Mutating an antibody Fv against a bacterial diguanylate cyclase

The target was a bacterial diguanylate cyclase, an enzyme of the family that makes the second messenger cyclic di-GMP. Its site consisted of a hydrophobic strand, the neighbouring helices and the loops around them.

Target sequence, possibly a single domain of the protein: MMSTGIWLAIGCWWRSRGLLRERTRQSDSVGRWGGEEFLVLCPQTGLSQAEIGAERIRDAVGGRDFGLGHRLSLSAGVAELRPDDTPDSLLQRADEALYRAKRSGRDRVCVAP

Starting Fv: VH: QVQLVQSGAEVKKPGSSVKVSCKASGGDFLLASISWVRQAPGQGLEWMGWISSLFVTTNYAQKFQGRVIITADESSNTAYMELNSLKSEDTAVYYCAKHYNMIIIFPGRTHTKGMDIWGQGTMVTVSS VL: DIVLTQTPLSLPVSLGDQASISCRSSQSLVFLFGITLLHWYLQKPGQSPKLLIYKVSNRASGVPDRFSGSGSGTDFTLKISRVEAEDLGVYFCSQADLRFRFTFGAGTKLELK

Co-folded model of the target and the binder:
């Protein structure tokens, strides 16, 4: 039986520097997020706050009966916007942290350096 | 069915404070956030700030920074807005409204809404 | 802060007329992934505002299809194909930039001639 989980890549920021005003197509980056993977953007949220929120969501998901005959888990990768990030590099860092969460046993939150 | 129910009308003197409550019921509030929006008589809508208990964050409009305190009690699903140093210009109807502080992107689309549920409003009258 | 300018401020109509309300933003609302957080609200006399249109063109639950939203960049339009008595009230456009700092237009009062 496939163990199904929810996978979140989380990009967050307190301050923005024009990253949020996109002048080019972004569909290529979003098109890589398929299946049960979700991208979540959290404005006005620092890395510590985003990690706390992700852990709360993970706890709630793991503790809830969704009527599926098994419990769901949540794995998340969290990245905070850096001055030198582009939209794609922020998402890539969140995705890399998510990858580490999956590889380290799932059902956990990892933060990008 | 999600509902936001606010505390009753208040009459206040200049220089005092008011604290308005907003109790949420009838839904999953894990991802929800609460904004406070006011409307002076005959005027438009003015956003004051929001709280997200999920992330333990608040954000205040610049005009109200230093005078407004927005808090929440997760155990009772209640948000509060306290406005200090009241002036006659603060006479308004104060609304709470539910929204999300997250933009969730599904494959092929984005899902984010505005303030989709509003409380009934609380009239605060500031007069000497 | 982003300023939203609505025109007209008062829009007298006869029942059955088509109505068109403009909202112009002081800066582009096209953000990461083409996200535009431009919303419309209707406030009927004595009532709380109600969400009408979100993300430019999406009707909220229960909103009739005579309401449509359109636009991009800095220029947005709400149209009502045939005005009914229940449509009378004040229409507000709103934006939430990706810091989720909300601003509203001044409102457009839709009223009978």
């Amino acid at each position: 039986m496939m163990s199904t989980g929810i996978w979140l890549a989380i990009g967050c920021w307190w301050r923005s520097r024009g990253l949020l005003r996109e002048r080019t197509r972004q569909s290529d980056s979003v098109g890589r997020w398929g299946g049960e993977e979700f991208l979540v953007l959290c404005p006005q949220t620092g890395l510590s706050q985003a990690e706390i929120g992700a852990e709360r969501i993970r706890d709630a998901v793991g503790g809830r009966d969704f009527g599926l005959g098994h419990r769901l888990s949540l794995s998340a990768g969290v990245a905070e916007l850096r001055p030198d990030d582009t939209p794609d590099s922020l998402l890539q860092r969140a995705d890399e942290a998510l990858y580490r969460a999956k590889r380290s046993g799932r059902d956990r939150v990892c933060v990008a350096p | 069915q999600v509902q936001l129910v606010q505390s009753g009308a208040e009459v206040k003197k200049p220089g005092s404070s008011v604290k308005v409550s907003c109790k949420a019921s009838g839904g999953d509030f894990l991802l929800a956030s609460i904004s406070w929006v006011r409307q002076a008589p005959g005027q438009g809508l003015e956003w004051m700030g929001w709280i997200s208990s999920l992330f333990v964050t608040t954000n205040y409009a610049q005009k109200f920074q230093g005078r407004v305190i927005i808090t929440a009690d997760e155990s009772s699903n209640t948000a509060y807005m306290e406005l200090n140093s009241l002036k006659s210009e603060d006479t308004a109807v104060y609304y709470c409204a539910k929204h999300y502080n997250m933009i969730i992107i599904f494959p092929g689309r984005t899902h984010t809404k505005g303030m989709d549920i509003w409380g009934q409003g609380t009239m605060v009258t500031v007069s000497s | 802060d982003i300023v939203l300018t609505q025109t007209p401020l008062s829009l007298p109509v006869s029942l059955g007329d088509q109505a068109s309300i403009s909202c112009r933003s002081s800066q582009s609302l096209v953000f990461l992934f083409g996200i535009t957080l431009l919303h419309w609200y209707l406030q009927k006399p004595g009532q709380s505002p109600k969400l009408l249109i979100y993300k430019v063109s999406n009707r909220a639950s229960g909103v009739p299809d005579r309401f449509s939203g359109s636009g991009s960049g800095t220029d947005f339009t709400l149209k009502i194909s045939r005005v009914e008595a229940e449509d009378l009230g004040v229409y507000f456009c709103s934006q939430a930039d990706l810091r989720f700092r909300f601003t509203f237009g001044a409102g457009t009062k839709l009223e009978l001639k």

All structures and binding outcomes here were computational predictions, and none was tested by experiment. Residues are numbered sequentially along each chain, and those labelled heavy or light belong to the binder.

In the starting model, CDR-H3 ran alongside the target strand, with heavy I103 and I105 making backbone hydrogen bonds to target L41 and L39. CDR-H2 covered the helix bearing target G53, R56 and I57, while the light chain reached target W13, L20 and V30. This Fv was the first template, meaning the best design so far, from which each new design was made and against which it was judged.

The first design carried heavy D28->E, which left predicted binding essentially unchanged. The aspartate in CDR-H1 had formed a salt bridge with target R64, and glutamate did the same, so the pairing appeared to tolerate an extra methylene group. Elsewhere, heavy I104 gained contact with target F38 and light L32 lost contact with target L41. The template kept its aspartate.

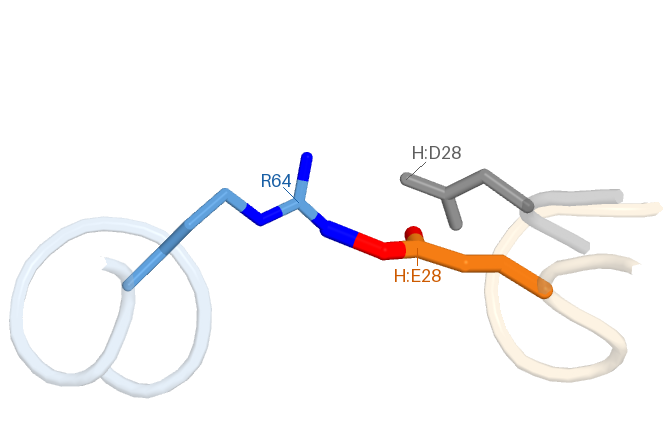
Heavy D28->E beside target R64, with the old side chain in gray, the new one in orange and the target in blue. Only one of the repeated predictions is pictured each time, with dashes for its possible hydrogen bonds; the text goes by what most predictions agree on, which may be fewer bonds.

Heavy M102->E + light L32->F + light F33->L gave a much poorer predicted binder. In the template, heavy M102 of CDR-H3 rested on target V40 and C42. In CDR-L1, light L32 hydrogen-bonded to the backbone of target L20 and touched target L41 and P87, while light F33 lay against target V30, L39, L41 and L91. The mutant could not be placed reliably on the target. A charge on a hydrophobic strand was one plausible cause and the reshaped light loop another, but their effects could not be separated. None of the mutations was kept.

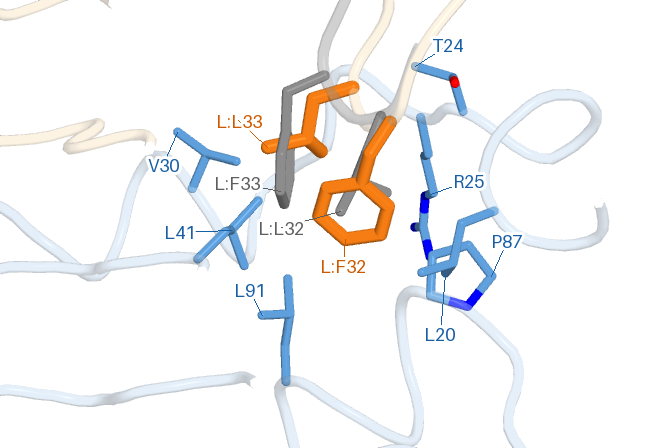
Light L32->F + light F33->L among target L20, T24, R25, V30, L41, P87 and L91.

The next design, heavy D28->Y + heavy F55->D + heavy V56->M, was expected to reduce affinity greatly. Heavy F55 in CDR-H2 had spread its ring over target C42, T45, Q49, A50 and G53, whereas heavy V56 only grazed target Q49 and R56. No dependable model of the new complex emerged. Aspartate was probably a poor substitute for the broad, nonpolar ring, and tyrosine at heavy 28 lacked the charge to pair with target R64, though no single mutation could be blamed. The template stood.

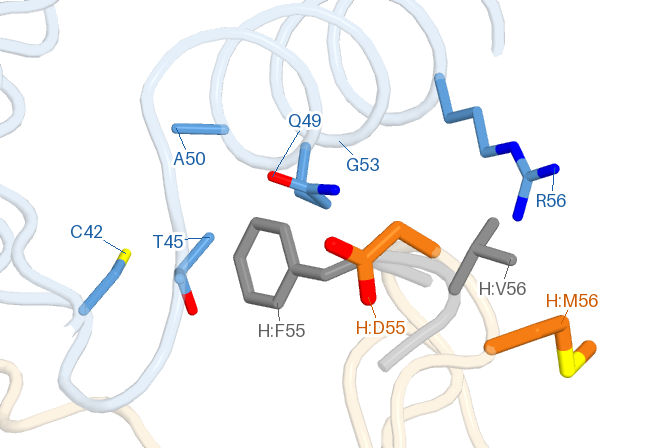
Heavy F55->D + heavy V56->M, laid onto the template's pose, with target C42, T45, Q49, A50, G53 and R56.

On its own, heavy F55->T made a poorer predicted binder. Threonine still reached target T45 and Q49 but no longer covered target C42, A50 or G53. The Fv also shifted, light F31 left target R21, and light L32 and L98 lost their backbone hydrogen bonds to target L20 and W13. This suggested that the large ring helped to seat the whole Fv, and phenylalanine was retained.

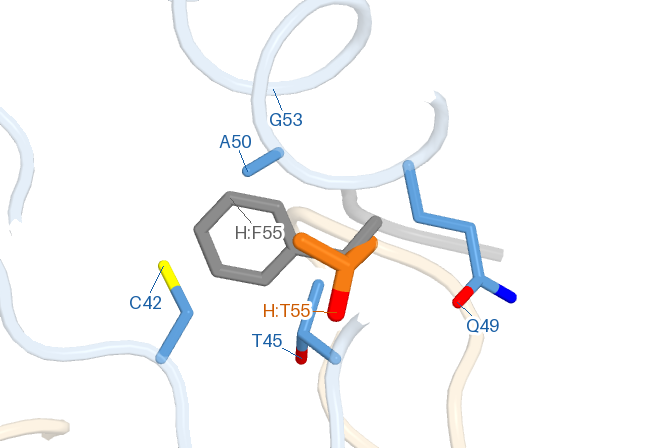
Heavy F55->T with target C42, T45, Q49, A50 and G53.

Combining heavy L54->I + heavy N59->P + light L32->G was expected to reduce affinity. In CDR-H2, heavy L54 had lain against target G53, R56 and I57, and heavy N59 had brushed target Q44. The mutant's position was too uncertain for its contacts to be read. Each mutation could have altered a loop, since isoleucine branches close to the backbone, proline restricts it and glycine loosens it. Glycine also removed the side chain that had met target L41 and P87. The design was set aside.

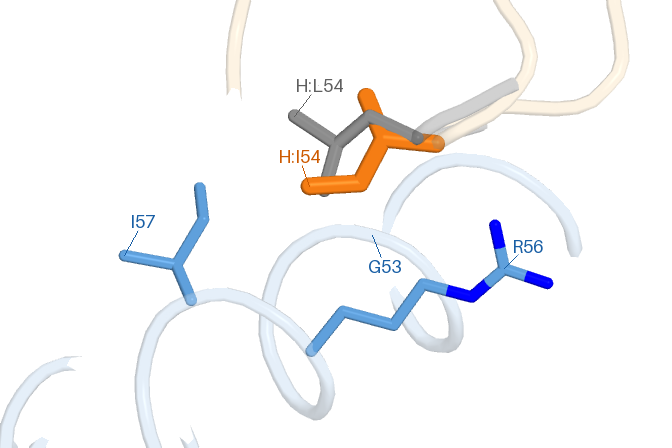
Heavy L54->I next to target G53, R56 and I57.

With heavy M102->Q, the Fv became a poorer predicted binder. Glutamine kept methionine's contact with target V40 but not that with target C42, and light L98 lost its hydrogen bond to target W13. Because the two side chains are similar in length, the likely difficulty was a polar amide on a nonpolar stretch of strand. Methionine stayed in the template.

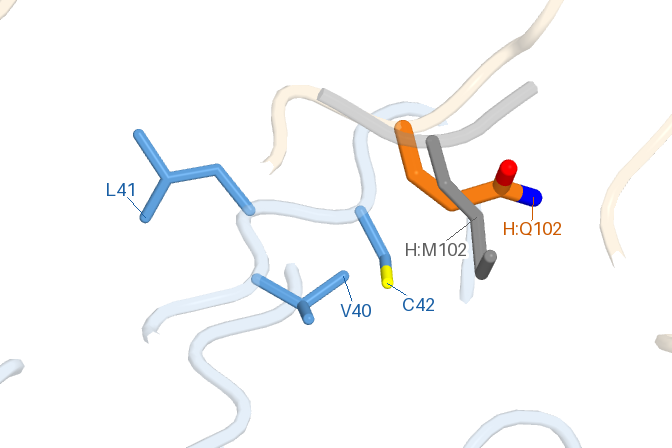
Heavy M102->Q alongside target V40, L41 and C42.

At the same position, heavy M102->R was expected to reduce affinity sharply. Where methionine had settled on target V40 and C42, arginine yielded no trustworthy binding arrangement, and it was not adopted. Read together with the glutamine design, this suggested that the patch accepted a polar group poorly and a long, charged one worse still.

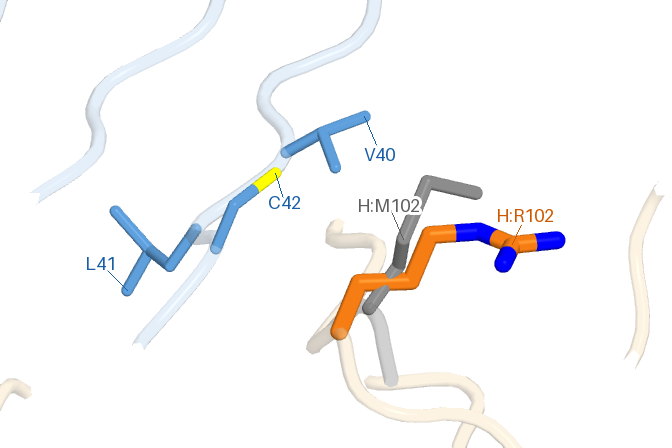
Heavy M102->R alongside target V40, L41 and C42.

Heavy L54->F + heavy P107->F + light F100->I produced a poorer predicted binder. Heavy F54 kept the contacts with target G53, R56 and I57 and added a backbone hydrogen bond to that arginine. In CDR-H3, heavy P107 had touched target G34; phenylalanine also reached target G35 and made a backbone-to-backbone hydrogen bond with target W33. In CDR-L3, light I100 stayed on target P43. Further contacts appeared elsewhere, although heavy F55 lost target Q49. The contacts, mostly gains, did not explain the outcome. The template was unchanged.

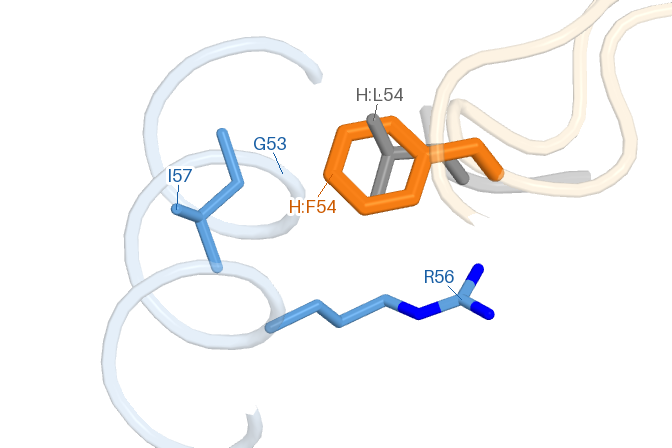
Heavy L54->F next to target G53, R56 and I57.

A design bearing heavy F55->Q + heavy I103->V + heavy I104->W was a far poorer predicted binder. In the template, heavy I103 paired its backbone with target L41, and heavy I104 skimmed target F38, L39 and V40. The mutant had no reliable position on the target. Losing the heavy F55 ring was a likely contributor, given the threonine design, but a bulky tryptophan might also have disturbed the strand pairing. These mutations were dropped.

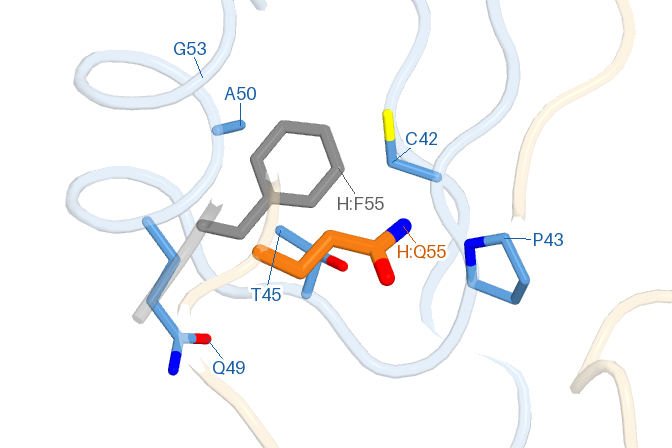
Heavy F55->Q with target C42, P43, T45, Q49, A50 and G53.

The single mutation light R99->S gave a better predicted binder. Arginine and serine at this CDR-L3 position each touched target Q44, so the contacts offered no clear reason. Possibly the long, flexible, charged side chain had carried a cost while doing nothing that serine could not. This design became the template.

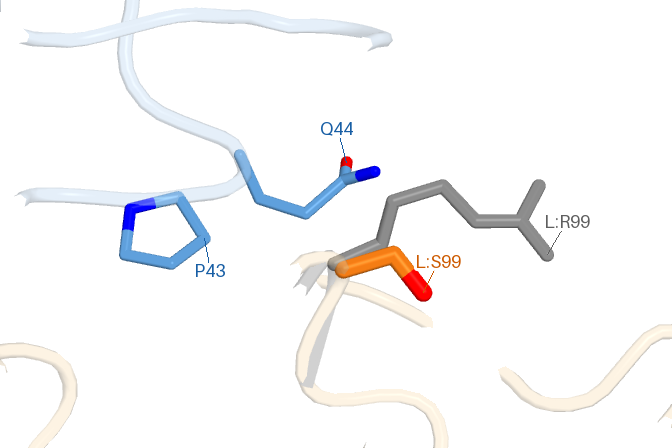
Light R99->S beside target P43 and Q44.

Made on that template, heavy L31->W + heavy P107->I + light F31->L was expected to reduce affinity severely. Heavy W31 kept leucine's contact with target I57 and added target A60. However, heavy I107 lost proline's contacts with target W33 and G34, and light L31 lost phenylalanine's with target R21. Backbone hydrogen bonds from light S28, L32 and L98 to target R21, L20 and W13 also disappeared. These losses seemingly outweighed the gains on the helix, and the design was discarded.

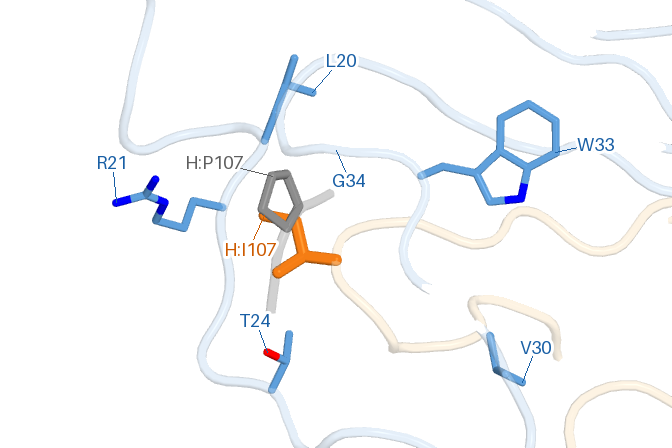
Heavy P107->I with target L20, R21, T24, V30, W33 and G34.

Together, heavy I105->F + heavy P107->R + light L98->S were expected to enhance affinity. Heavy F105 preserved the backbone bond to target L39 and laid a larger hydrophobic side chain on target L39 and L41. Heavy R107 only grazed target W33 and G35, but its neighbour heavy F106 gained target E36 and E37. Light S98 gave up leucine's packing against target W13, kept the backbone bond to it and added a hydrogen bond to target S16. CDR-L1 lost interactions with target L20, R21 and L39. The ring or the new hydrogen bond might have accounted for the gain, but neither was tested alone. All three mutations entered the template.

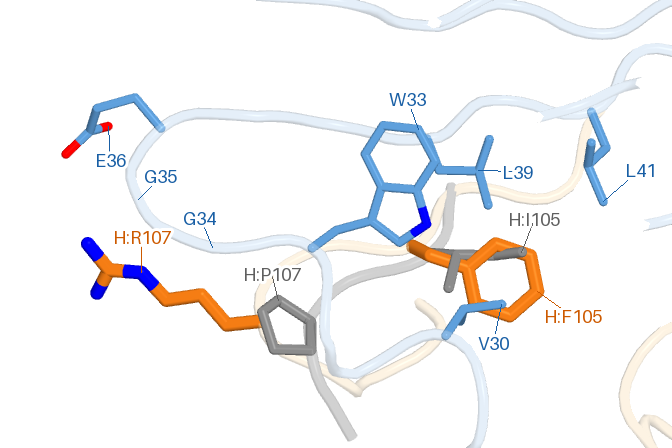
Heavy I105->F + heavy P107->R among target V30, W33, G34, G35, E36, L39 and L41.

Heavy M102->F left predicted affinity about where it was. Methionine now touched only target V40, and phenylalanine covered both target V40 and C42, while heavy L30 and L31 lost contact with target I57. The position evidently tolerated another nonpolar side chain, but the template kept methionine.

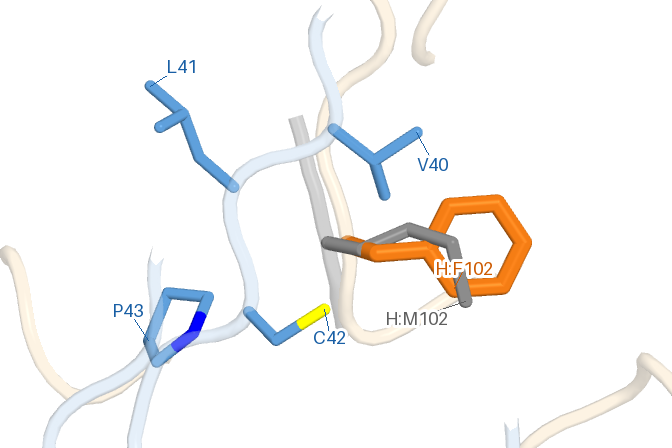
Heavy M102->F alongside target V40, L41, C42 and P43.

Introducing heavy T112->Y yielded a better predicted binder. Neither residue at this CDR-H3 position made a lasting contact with the target, so direct interactions did not explain the result. Heavy I104 gained contact with target F38, hinting that tyrosine acted through the shape of the loop. The mutation was kept.

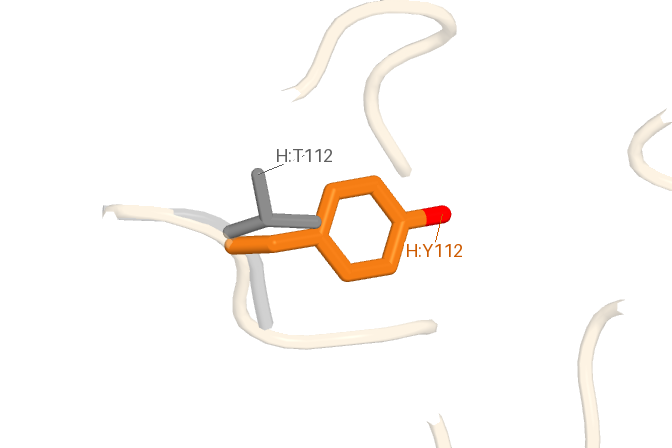
Heavy T112->Y, with no target residue close enough to be drawn.

This design was the best overall, a far better predicted binder than the starting Fv, with a confidently modelled interface. It carried heavy I105->F + heavy P107->R + heavy T112->Y + light L98->S + light R99->S.

Final Fv: VH: QVQLVQSGAEVKKPGSSVKVSCKASGGDFLLASISWVRQAPGQGLEWMGWISSLFVTTNYAQKFQGRVIITADESSNTAYMELNSLKSEDTAVYYCAKHYNMIIFFRGRTHYKGMDIWGQGTMVTVSS VL: DIVLTQTPLSLPVSLGDQASISCRSSQSLVFLFGITLLHWYLQKPGQSPKLLIYKVSNRASGVPDRFSGSGSGTDFTLKISRVEAEDLGVYFCSQADSSFRFTFGAGTKLELK

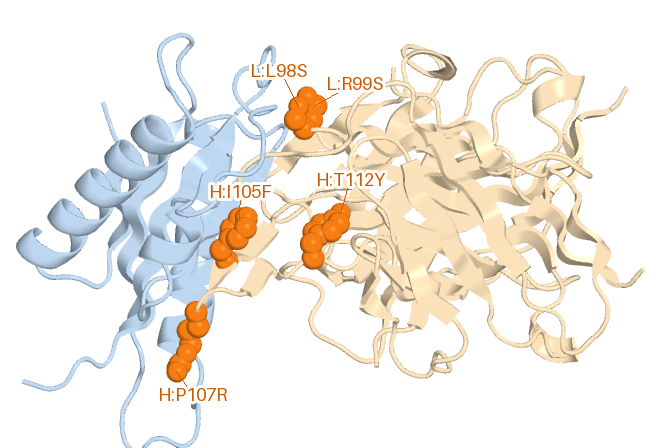
The final complex, with the target in pale blue, the Fv in pale orange and the side chains that differ from the start as orange spheres.

The predictions favored a binder whose CDR-H3 paired with the backbone of target L41 and L39 through heavy 103 and 105, and covered that strand with hydrophobic side chains: methionine or phenylalanine at heavy 102 and, in the best design, phenylalanine at heavy 105 and 106. They also favored a large nonpolar ring at heavy 55, between target C42 and the helix. Heavy L54 on that helix and light L32 and F33 around target L41 supplied further hydrophobic cover, while acidic heavy D28 and E74 paired with target R64 and R56. Small, polar serine suited light 99 and was part of an improved design at light 98, and tyrosine at heavy 112 seemed to help indirectly. The clearest things to avoid were polar or charged residues at heavy 55 and 102. Every design that altered light 31, 32 or 33 was also a poorer predicted binder, although each carried other mutations too.